# Reading the interface between a minibinder and thioredoxin

The target was bacterial thioredoxin, a small redox protein with an exposed pair of active-site cysteines.

Target sequence: MVKQVTDATFASETKNGVVLIDFWAPWCGPCRIQGPILDELAAEMGDKVTIAKVDVDQNPATASKFGIMSIPTLMVKKDDKVVETLVGVHRKEQLASILEKYL

The starting design was a helical minibinder of 71 residues.

Starting sequence: MSLYERFEKRLRKLAKKHGIPEKYAELLARIYYKQYGNFEDEISEKFFDAMIKWLDRQVKKLAEKIKKLLQ

The two are predicted to dock like this:
Amino acid sequence: MVKQVTDATFASETKNGVVLIDFWAPWCGPCRIQGPILDELAAEMGDKVTIAKVDVDQNPATASKFGIMSIPTLMVKKDDKVVETLVGVHRKEQLASILEKYL
Amino acid sequence: MSLYERFEKRLRKLAKKHGIPEKYAELLARIYYKQYGNFEDEISEKFFDAMIKWLDRQVKKLAEKIKKLLQ
């Protein structure tokens, strides 16, 4: 299940394990292509990973903290450390391969 | 003038507004063209309008944060 996180919940919800974060906004057309891909990925990987979304319009502090300047941008954290930053729409198989590296 | 050319002009104006050399606006425009080039059905003038407004807020927030730290 893909979680929606906010400036208030980002730290606690993305602190542990392998986390994939999607920085997006409702006005972003390409982000709407990325969303269903993440739903499929979450279904396939189950509890092995946490998949979260951050609306950059509603949560500017988080977007600013990580220097997000284009969307969609995907970020992978492992045990509270950023290990990947992926700009643009990415395919499910590529994301799965990347996430497996940190499990 | 194409949608992308209008967007690049707006990025240059945004860079100038914040004292950023225009060459970085050109670089960012090329990154956006590459990023969104395969999603032309998903972009529009309205999309780029929202993007420019969002970028303006992001750059402004970073500058304000640095100023507060220096006080």
């Amino acid at each position: 299940m893909v979680k929606q996180v906010t400036d208030a919940t980002f730290a606690s919800e993305t602190k542990n394990g392998v986390v994939l974060i999607d920085f997006w906004a409702p006005w972003c057309g390409p982000c709407r292509i990325q969303g269903p891909i993440l739903d499929e990925l979450a279904a396939e990987m189950g509890d092995k990973v946490t998949i979260a979304k951050v609306d950059v319009d509603q949560n500017p502090a988080t977007a600013s903290k990580f220097g997000i300047m284009s969307i969609p941008t995907l970020m992978v954290k492992k045990d509270d450390k950023v290990v990947e930053t992926l700009v643009g729409v990415h395919r499910k198989e590529q994301l799965a391969s990347i996430l497996e590296k940190y499990l | 003038m194409s949608l992308y050319e209008r967007f690049e002009k707006r990025l240059r104006k945004l860079a100038k507004k914040h004292g950023i050399p225009e060459k970085y606006a050109e670089l960012l425009a090329r990154i956006y063209y590459k990023q969104y080039g395969n999603f032309e059905d998903e972009i529009s003038e309205k999309f780029f309008d929202a993007m420019i407004k969002w970028l303006d807020r992001q750059v402004k927030k970073l500058a304000e944060k640095i100023k507060k730290l220096l006080q």

Every structure and outcome here came from computational prediction, and none was measured at the bench.

The binder met the target with its second and third helices and the loop between them. On helix 2, binder Y32, Q35 and Y36 hydrogen-bonded to the target loop running from M69 to P72. Binder loop residues F39, E42 and I43 gathered around target P30. On helix 3, binder F47, A50, M51 and W54 surrounded target W27, while binder R57 formed a salt bridge with target D57.

## 1. Y32F

Let's begin with Y32F. Binder Y32 hydrogen-bonded to the backbone of target M69 and rested against S70. The change badly hurt predicted binding, and no reliable binding pose emerged. Phenylalanine is tyrosine without the hydroxyl, so this arrangement probably depended on that polar group.

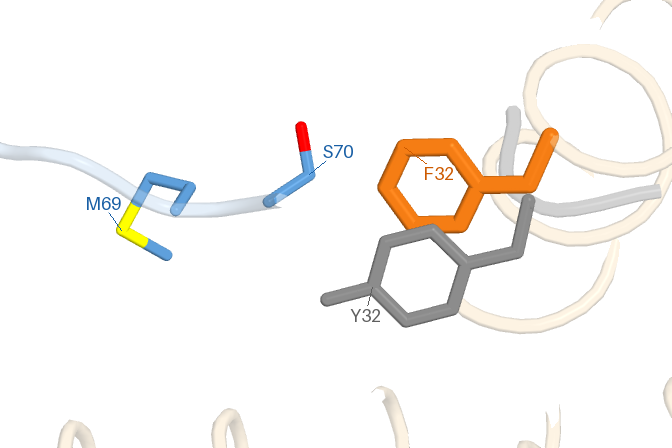
Y32F beside target M69 and S70, with the old side chain gray, the new one orange and target residues blue. In every panel, a dashed line is a polar contact in that particular model; the text follows the consensus of the predictions, so the two can differ.

## 2. Q35Y, A50M and W54I

Binder Q35 hydrogen-bonded to target S70 and the backbone of I71 and P72. Binder A50 touched target W27, and W54 lay against W27, V56, I68 and M69. Applied to the best design so far, Q35Y, A50M and W54I strongly disfavored binding in the prediction. The placement became uncertain. Losing a polar anchor or a broad aromatic face could each have been responsible.

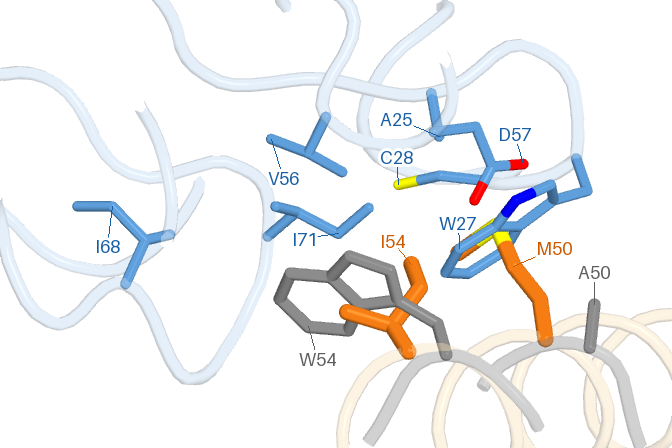
W54I and A50M laid onto the earlier pose, near target W27, V56 and I68.

## 3. Q58E

Binder Q58, on helix 3, only grazed target P60, A63, S64 and I68. With Q58E, predicted affinity fell sharply, and the model could not settle on a pose. Glutamate keeps glutamine's shape but adds a charge, which may have been costly beside an uncharged patch.

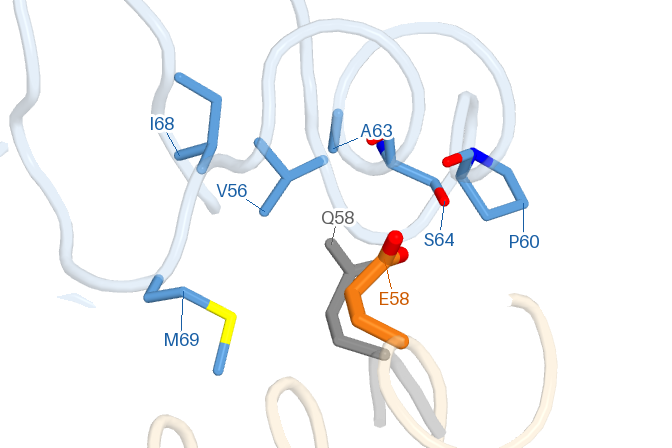
Q58E laid onto the earlier pose, near target P60, A63, S64 and I68.

## 4. Q35H

Besides making its hydrogen bonds, binder Q35 leaned on target V87 and G88. The Q35H mutant was expected to bind less avidly than the best design so far. It had no dependable pose. Histidine can form hydrogen bonds, but its rigid ring may not have matched the reach of glutamine's amide.

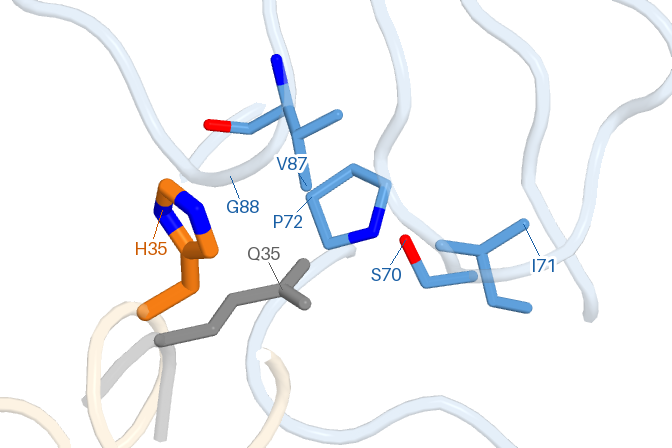
Q35H near target S70, I71, P72, V87 and G88.

## 5. Q35V, F47V and M51I

These changes replaced binder Q35 at the target's S70 loop, F47 against target W27, C28 and P30, and M51 against W27. Together they reduced predicted binding and left the docking unresolved. All the new side chains branch close to the backbone, which tends to suit helices poorly and shortens their reach, though no single culprit could be identified.

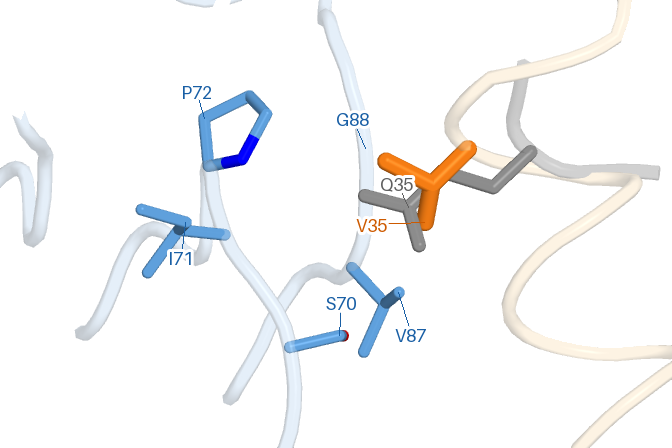
Q35V near target S70, I71, P72, V87 and G88.

## 6. L55F

Next came L55F, on helix 3, where the binder's leucine touched target M69. It greatly hurt predicted binding, with no convincing complex. Aromatic rings often pair well with methionine, but this one may have been too bulky for the space.

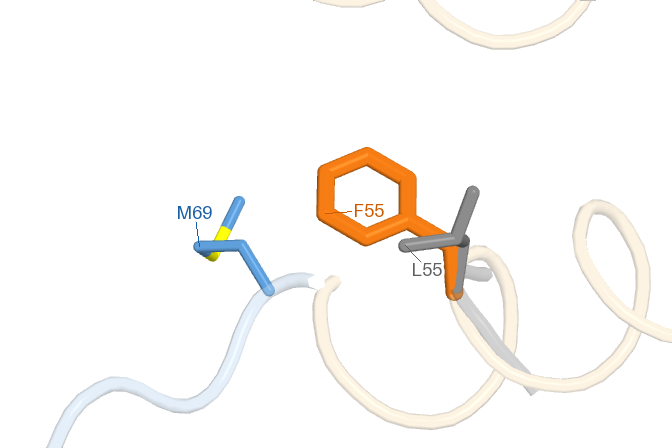
L55F beside target M69.

## 7. Y36K, F47Q and R57Y

Binder Y36 covered target P30 and hydrogen-bonded to the I71 backbone, F47 lay by target W27, and R57 paired with target D57. Applied together, Y36K, F47Q and R57Y disfavored modelled binding. No pose could be trusted. The set removed aromatic packing and a salt bridge, and either loss might have mattered.

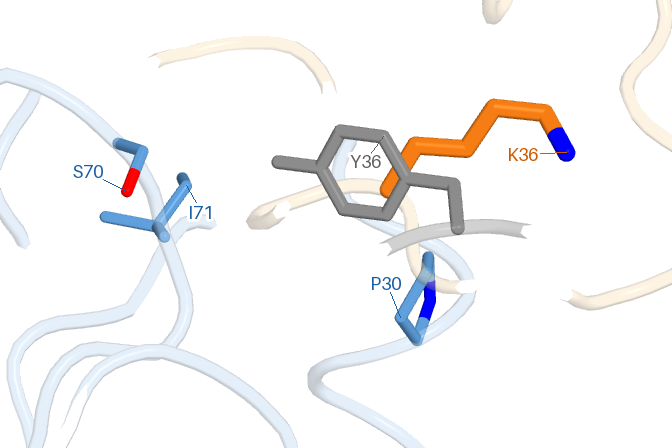
Y36K laid onto the earlier pose, near target P30, S70 and I71.

## 8. Q35V, F39T and E42R

Here Q35V joined changes in the binder's loop, where F39 touched target P30, I33 and V89, and E42 touched G29, P30 and I33. Predicted affinity fell steeply, and the binder found no clear position. Shrinking F39 plausibly uncovered a hydrophobic patch, but the charge reversal and the missing glutamine were suspects too.

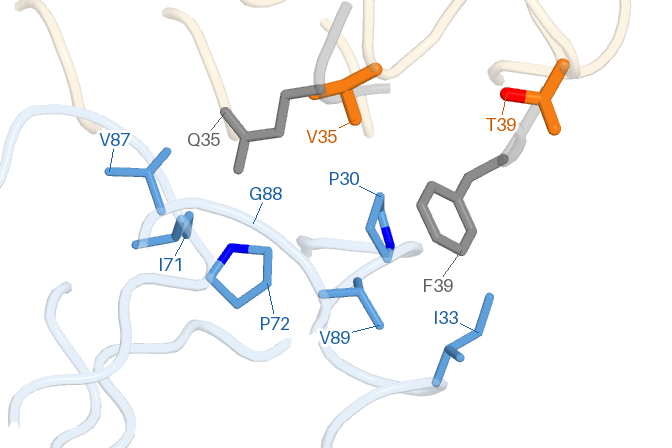
Q35V and F39T laid onto the earlier pose, near target P30, I33, I71 and V89.

## 9. F47L, R57Y and V59A

Binder F47 sat against target W27, C28 and P30, R57 supplied the salt bridge, and V59 had no lasting target contact. The F47L, R57Y, V59A mutant was expected to bind far less avidly than the best design so far. Its pose was indeterminate. Like design 7, it gave up both the ring at 47 and the charge at 57, so their roles stayed entangled.

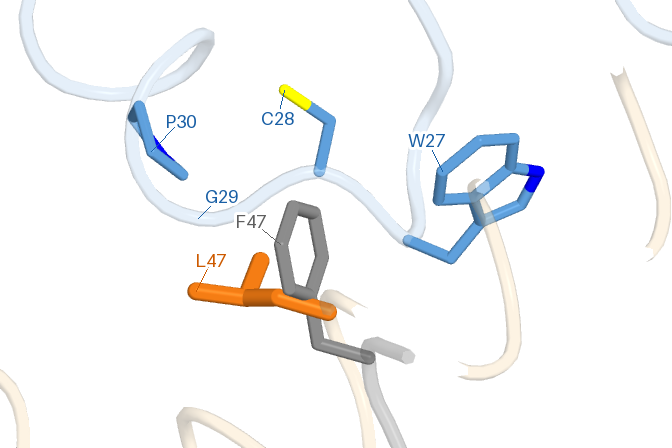
F47L laid onto the earlier pose, near target W27, C28, G29 and P30.

## 10. M51Y and W54Y

Binder M51 and W54 both pressed on target W27, with W54 also reaching V56, I68 and M69. In this binder, M51Y and W54Y reduced predicted binding, leaving no firm pose. Tyrosine might have crowded position 51 or put a hydroxyl into nonpolar surroundings at 54.

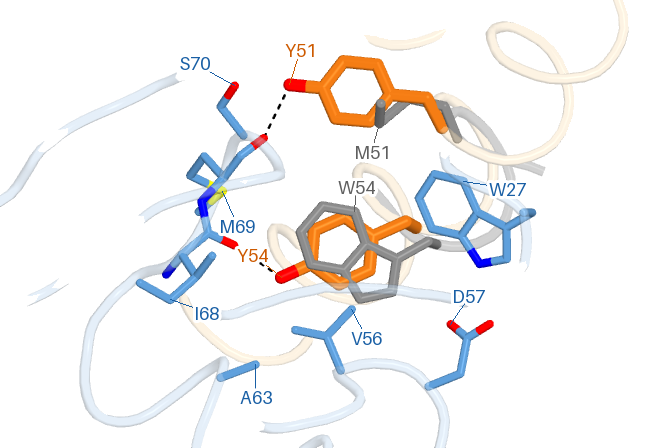
W54Y and M51Y near target W27, V56, I68 and M69.

## 11. Q35E, W54Y and Q58M

Consider Q35E, W54Y and Q58M, which altered the binder's hydrogen-bonding glutamine, its tryptophan beside target W27 and its light contact near P60. They severely hurt predicted binding, and no credible pose remained. Charged glutamate cannot donate hydrogen bonds as glutamine does, which offered one possible reason among several.

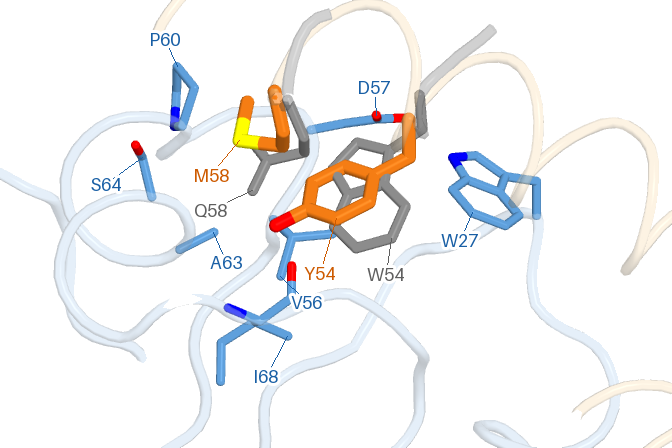
W54Y and Q58M laid onto the earlier pose, near target W27, V56, P60 and I68.

## 12. Q35R

Q35R lengthened the binder side chain that bonded to target S70, I71 and P72. Applied to the best design so far, still the starting sequence, it disfavored predicted binding. The placement was again doubtful. Taken with Q35H, this suggested that the site preferred a neutral amide able to both donate and accept hydrogen bonds.

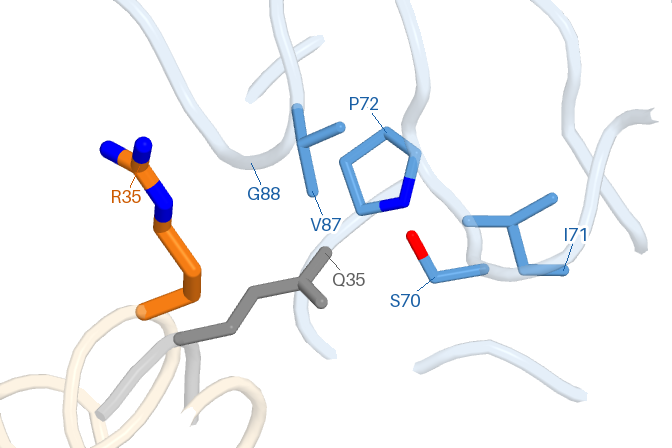
Q35R near target S70, I71, P72, V87 and G88.

## 13. N38G

Binder N38, at the end of helix 2, made no persistent contact with the target. With N38G, predicted affinity rose, and this became the best design so far.

The glycine did not engage the target either, but binder M51 and W54 gained contact with target S70. Binder Q35 lost its bonds to the I71 and P72 backbone and its contact with G88. These exchanges did not clearly explain the gain; glycine may have eased the turn out of the helix.

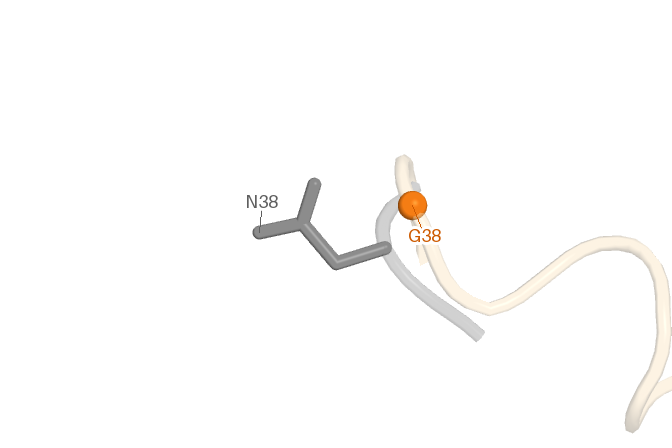
N38G, with no target residue close enough to be drawn.

## 14. F47H and K65M

Binder F47 now touched target W27 and C28, while K65, farther along helix 3, had no regular partner. The F47H, K65M mutant was expected to bind more avidly than the best design so far, and both changes were kept.

The pose shifted. Binder H47 lay against target P26 and W27, and M65 reached M69. Binder Y36 picked up target W27 and C28, and W54 picked up I71. Meanwhile binder Y32 let go of M69 and S70, and Q35 left V87. Keeping a ring beside W27 and adding nonpolar contact at M69 could both have helped.

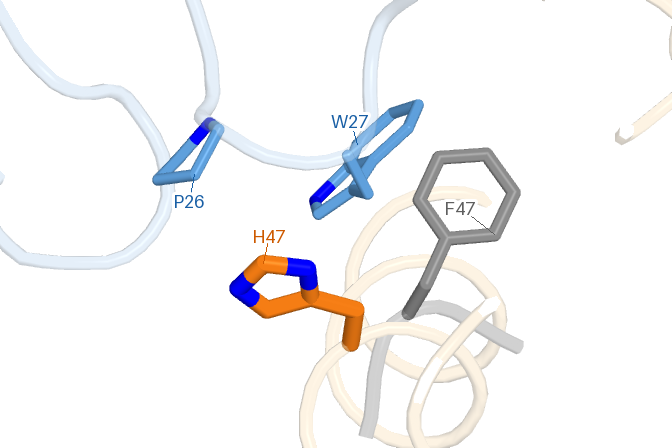
F47H near target P26 and W27, with the old binder laid onto the new pose.

## 15. G37L, W54F and Q58S

Binder G37, on helix 2, had no stable target contact. Binder W54 spanned target W27, V56, M69, S70 and I71, and Q58 touched M69. In this binder, G37L, W54F and Q58S boosted predicted binding, and all were carried forward.

F54 kept the tryptophan's partners, and S58 made a new hydrogen bond to the target M69 backbone. L37 stayed off the target but may have steadied its helix. The hydrogen bond was an appealing explanation, although no change was tested alone.

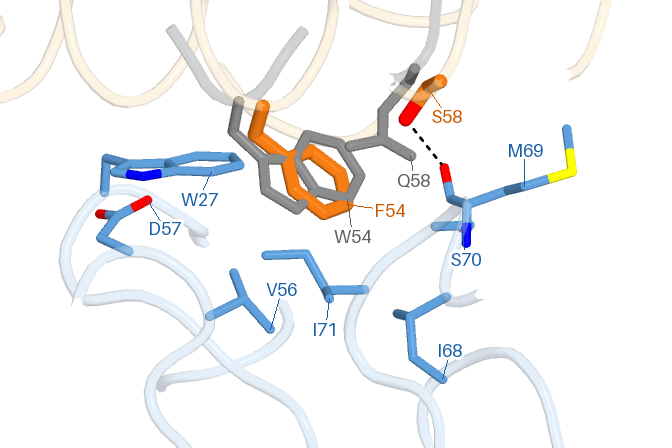
W54F and Q58S near target W27, V56, M69, S70 and I71.

## 16. F54L

Now take F54L, at the binder residue linking target W27 and V56 to the stretch from M69 to I71. It greatly hurt predicted binding, so F54 stayed. Leucine held W27 and I71 but lost V56, M69 and S70, and binder Q35 lost its hydrogen bond to S70. Hydrophobicity alone seemed insufficient: spanning this surface probably required a broad, flat ring.

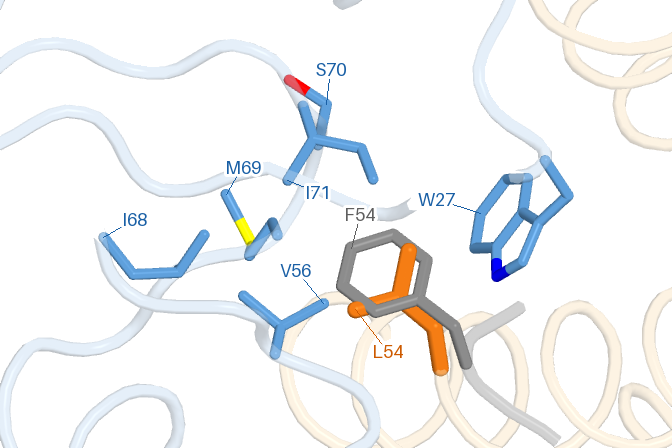
F54L near target W27, V56, M69, S70 and I71.

## 17. Y36L, S58E and L62Q

Binder Y36 contacted target W27, C28 and I71 and bonded to the I71 backbone. Binder S58 bonded to the M69 backbone, and L62 brushed M69. Applied to the best design so far, Y36L, S58E and L62Q strongly disfavored predicted binding and were dropped. No well-defined pose survived. Removing both backbone-binding hydroxyls was a likely cause, and glutamate at 58 had also fared poorly in design 3.

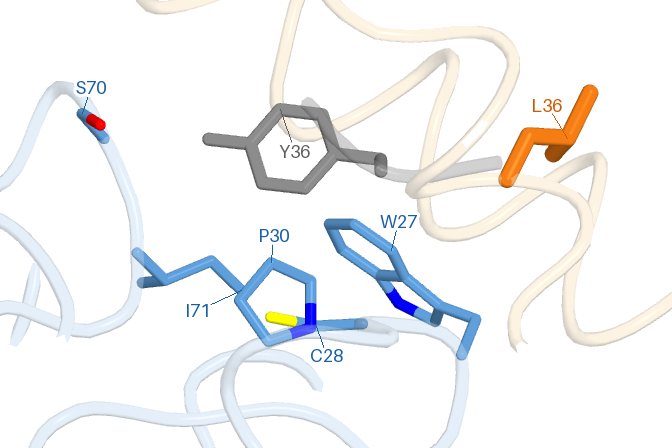
Y36L laid onto the earlier pose, near target W27, C28 and I71.

## 18. K61M

Binder K61, on helix 3, rested against target M69. With K61M, predicted affinity rose, and the change was kept. M61 touched target G67 as well as M69. Binder S58 also closed against M69, and R57 gained a hydrogen bond to the target V56 backbone. Methionine offers a long, flexible chain without lysine's charge, which probably suited this nonpolar patch.

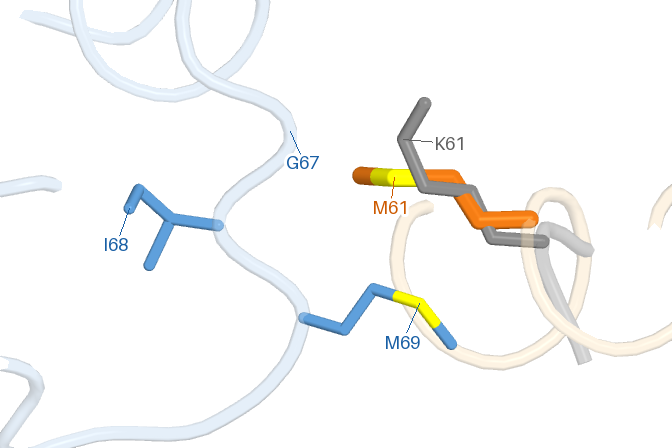
K61M near target G67, I68 and M69.

## The final design

Design 18 was the best overall, carrying G37L, N38G, F47H, W54F, Q58S, K61M and K65M. It was predicted to bind far better than the starting design, with a confidently modelled interface.

Final sequence: MSLYERFEKRLRKLAKKHGIPEKYAELLARIYYKQYLGFEDEISEKHFDAMIKFLDRSVKMLAEMIKKLLQ

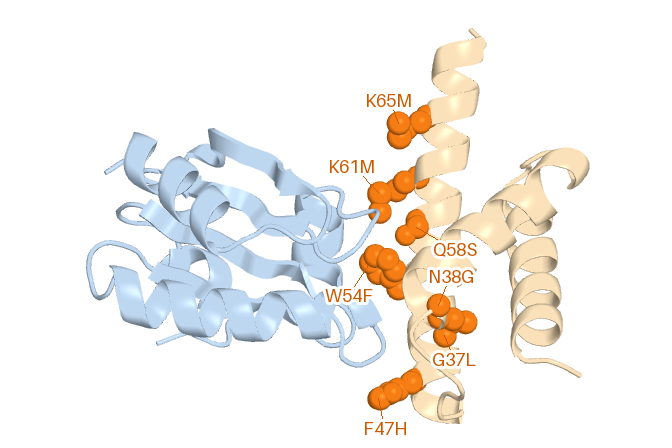
The final complex, with the target pale blue, the binder pale orange and side chains that differ from the start as orange spheres.

## What this target wants from a binder

The predictions favored nonpolar cover over target W27 and M69. Binder Y36, H47, M51 and F54 enclosed W27, while M61 and M65 lay against M69. Position 54 had the clearest need for an aromatic ring: tryptophan and phenylalanine both served, whereas designs with tyrosine did poorly, though always alongside other changes.

They also favored neutral polar side chains that could reach exposed target backbone. In the final model, binder Q35 and Y36 bonded to target I71, and S58 to M69. Charged residues added to this, with binder R57 bonding to the V56 backbone and E40 forming a salt bridge with target R32, although neither was tested alone. Away from the interface, glycine was favored over asparagine at 38.

The predictions argued against leucine at 54 and, in the starting pose, against histidine or arginine at 35, phenylalanine at 55 and glutamate at 58. Removing the hydroxyl of Y32 was also costly in that pose, yet its contacts later vanished in a design with better predicted binding, so each preference is best read together with the pose in which it appeared.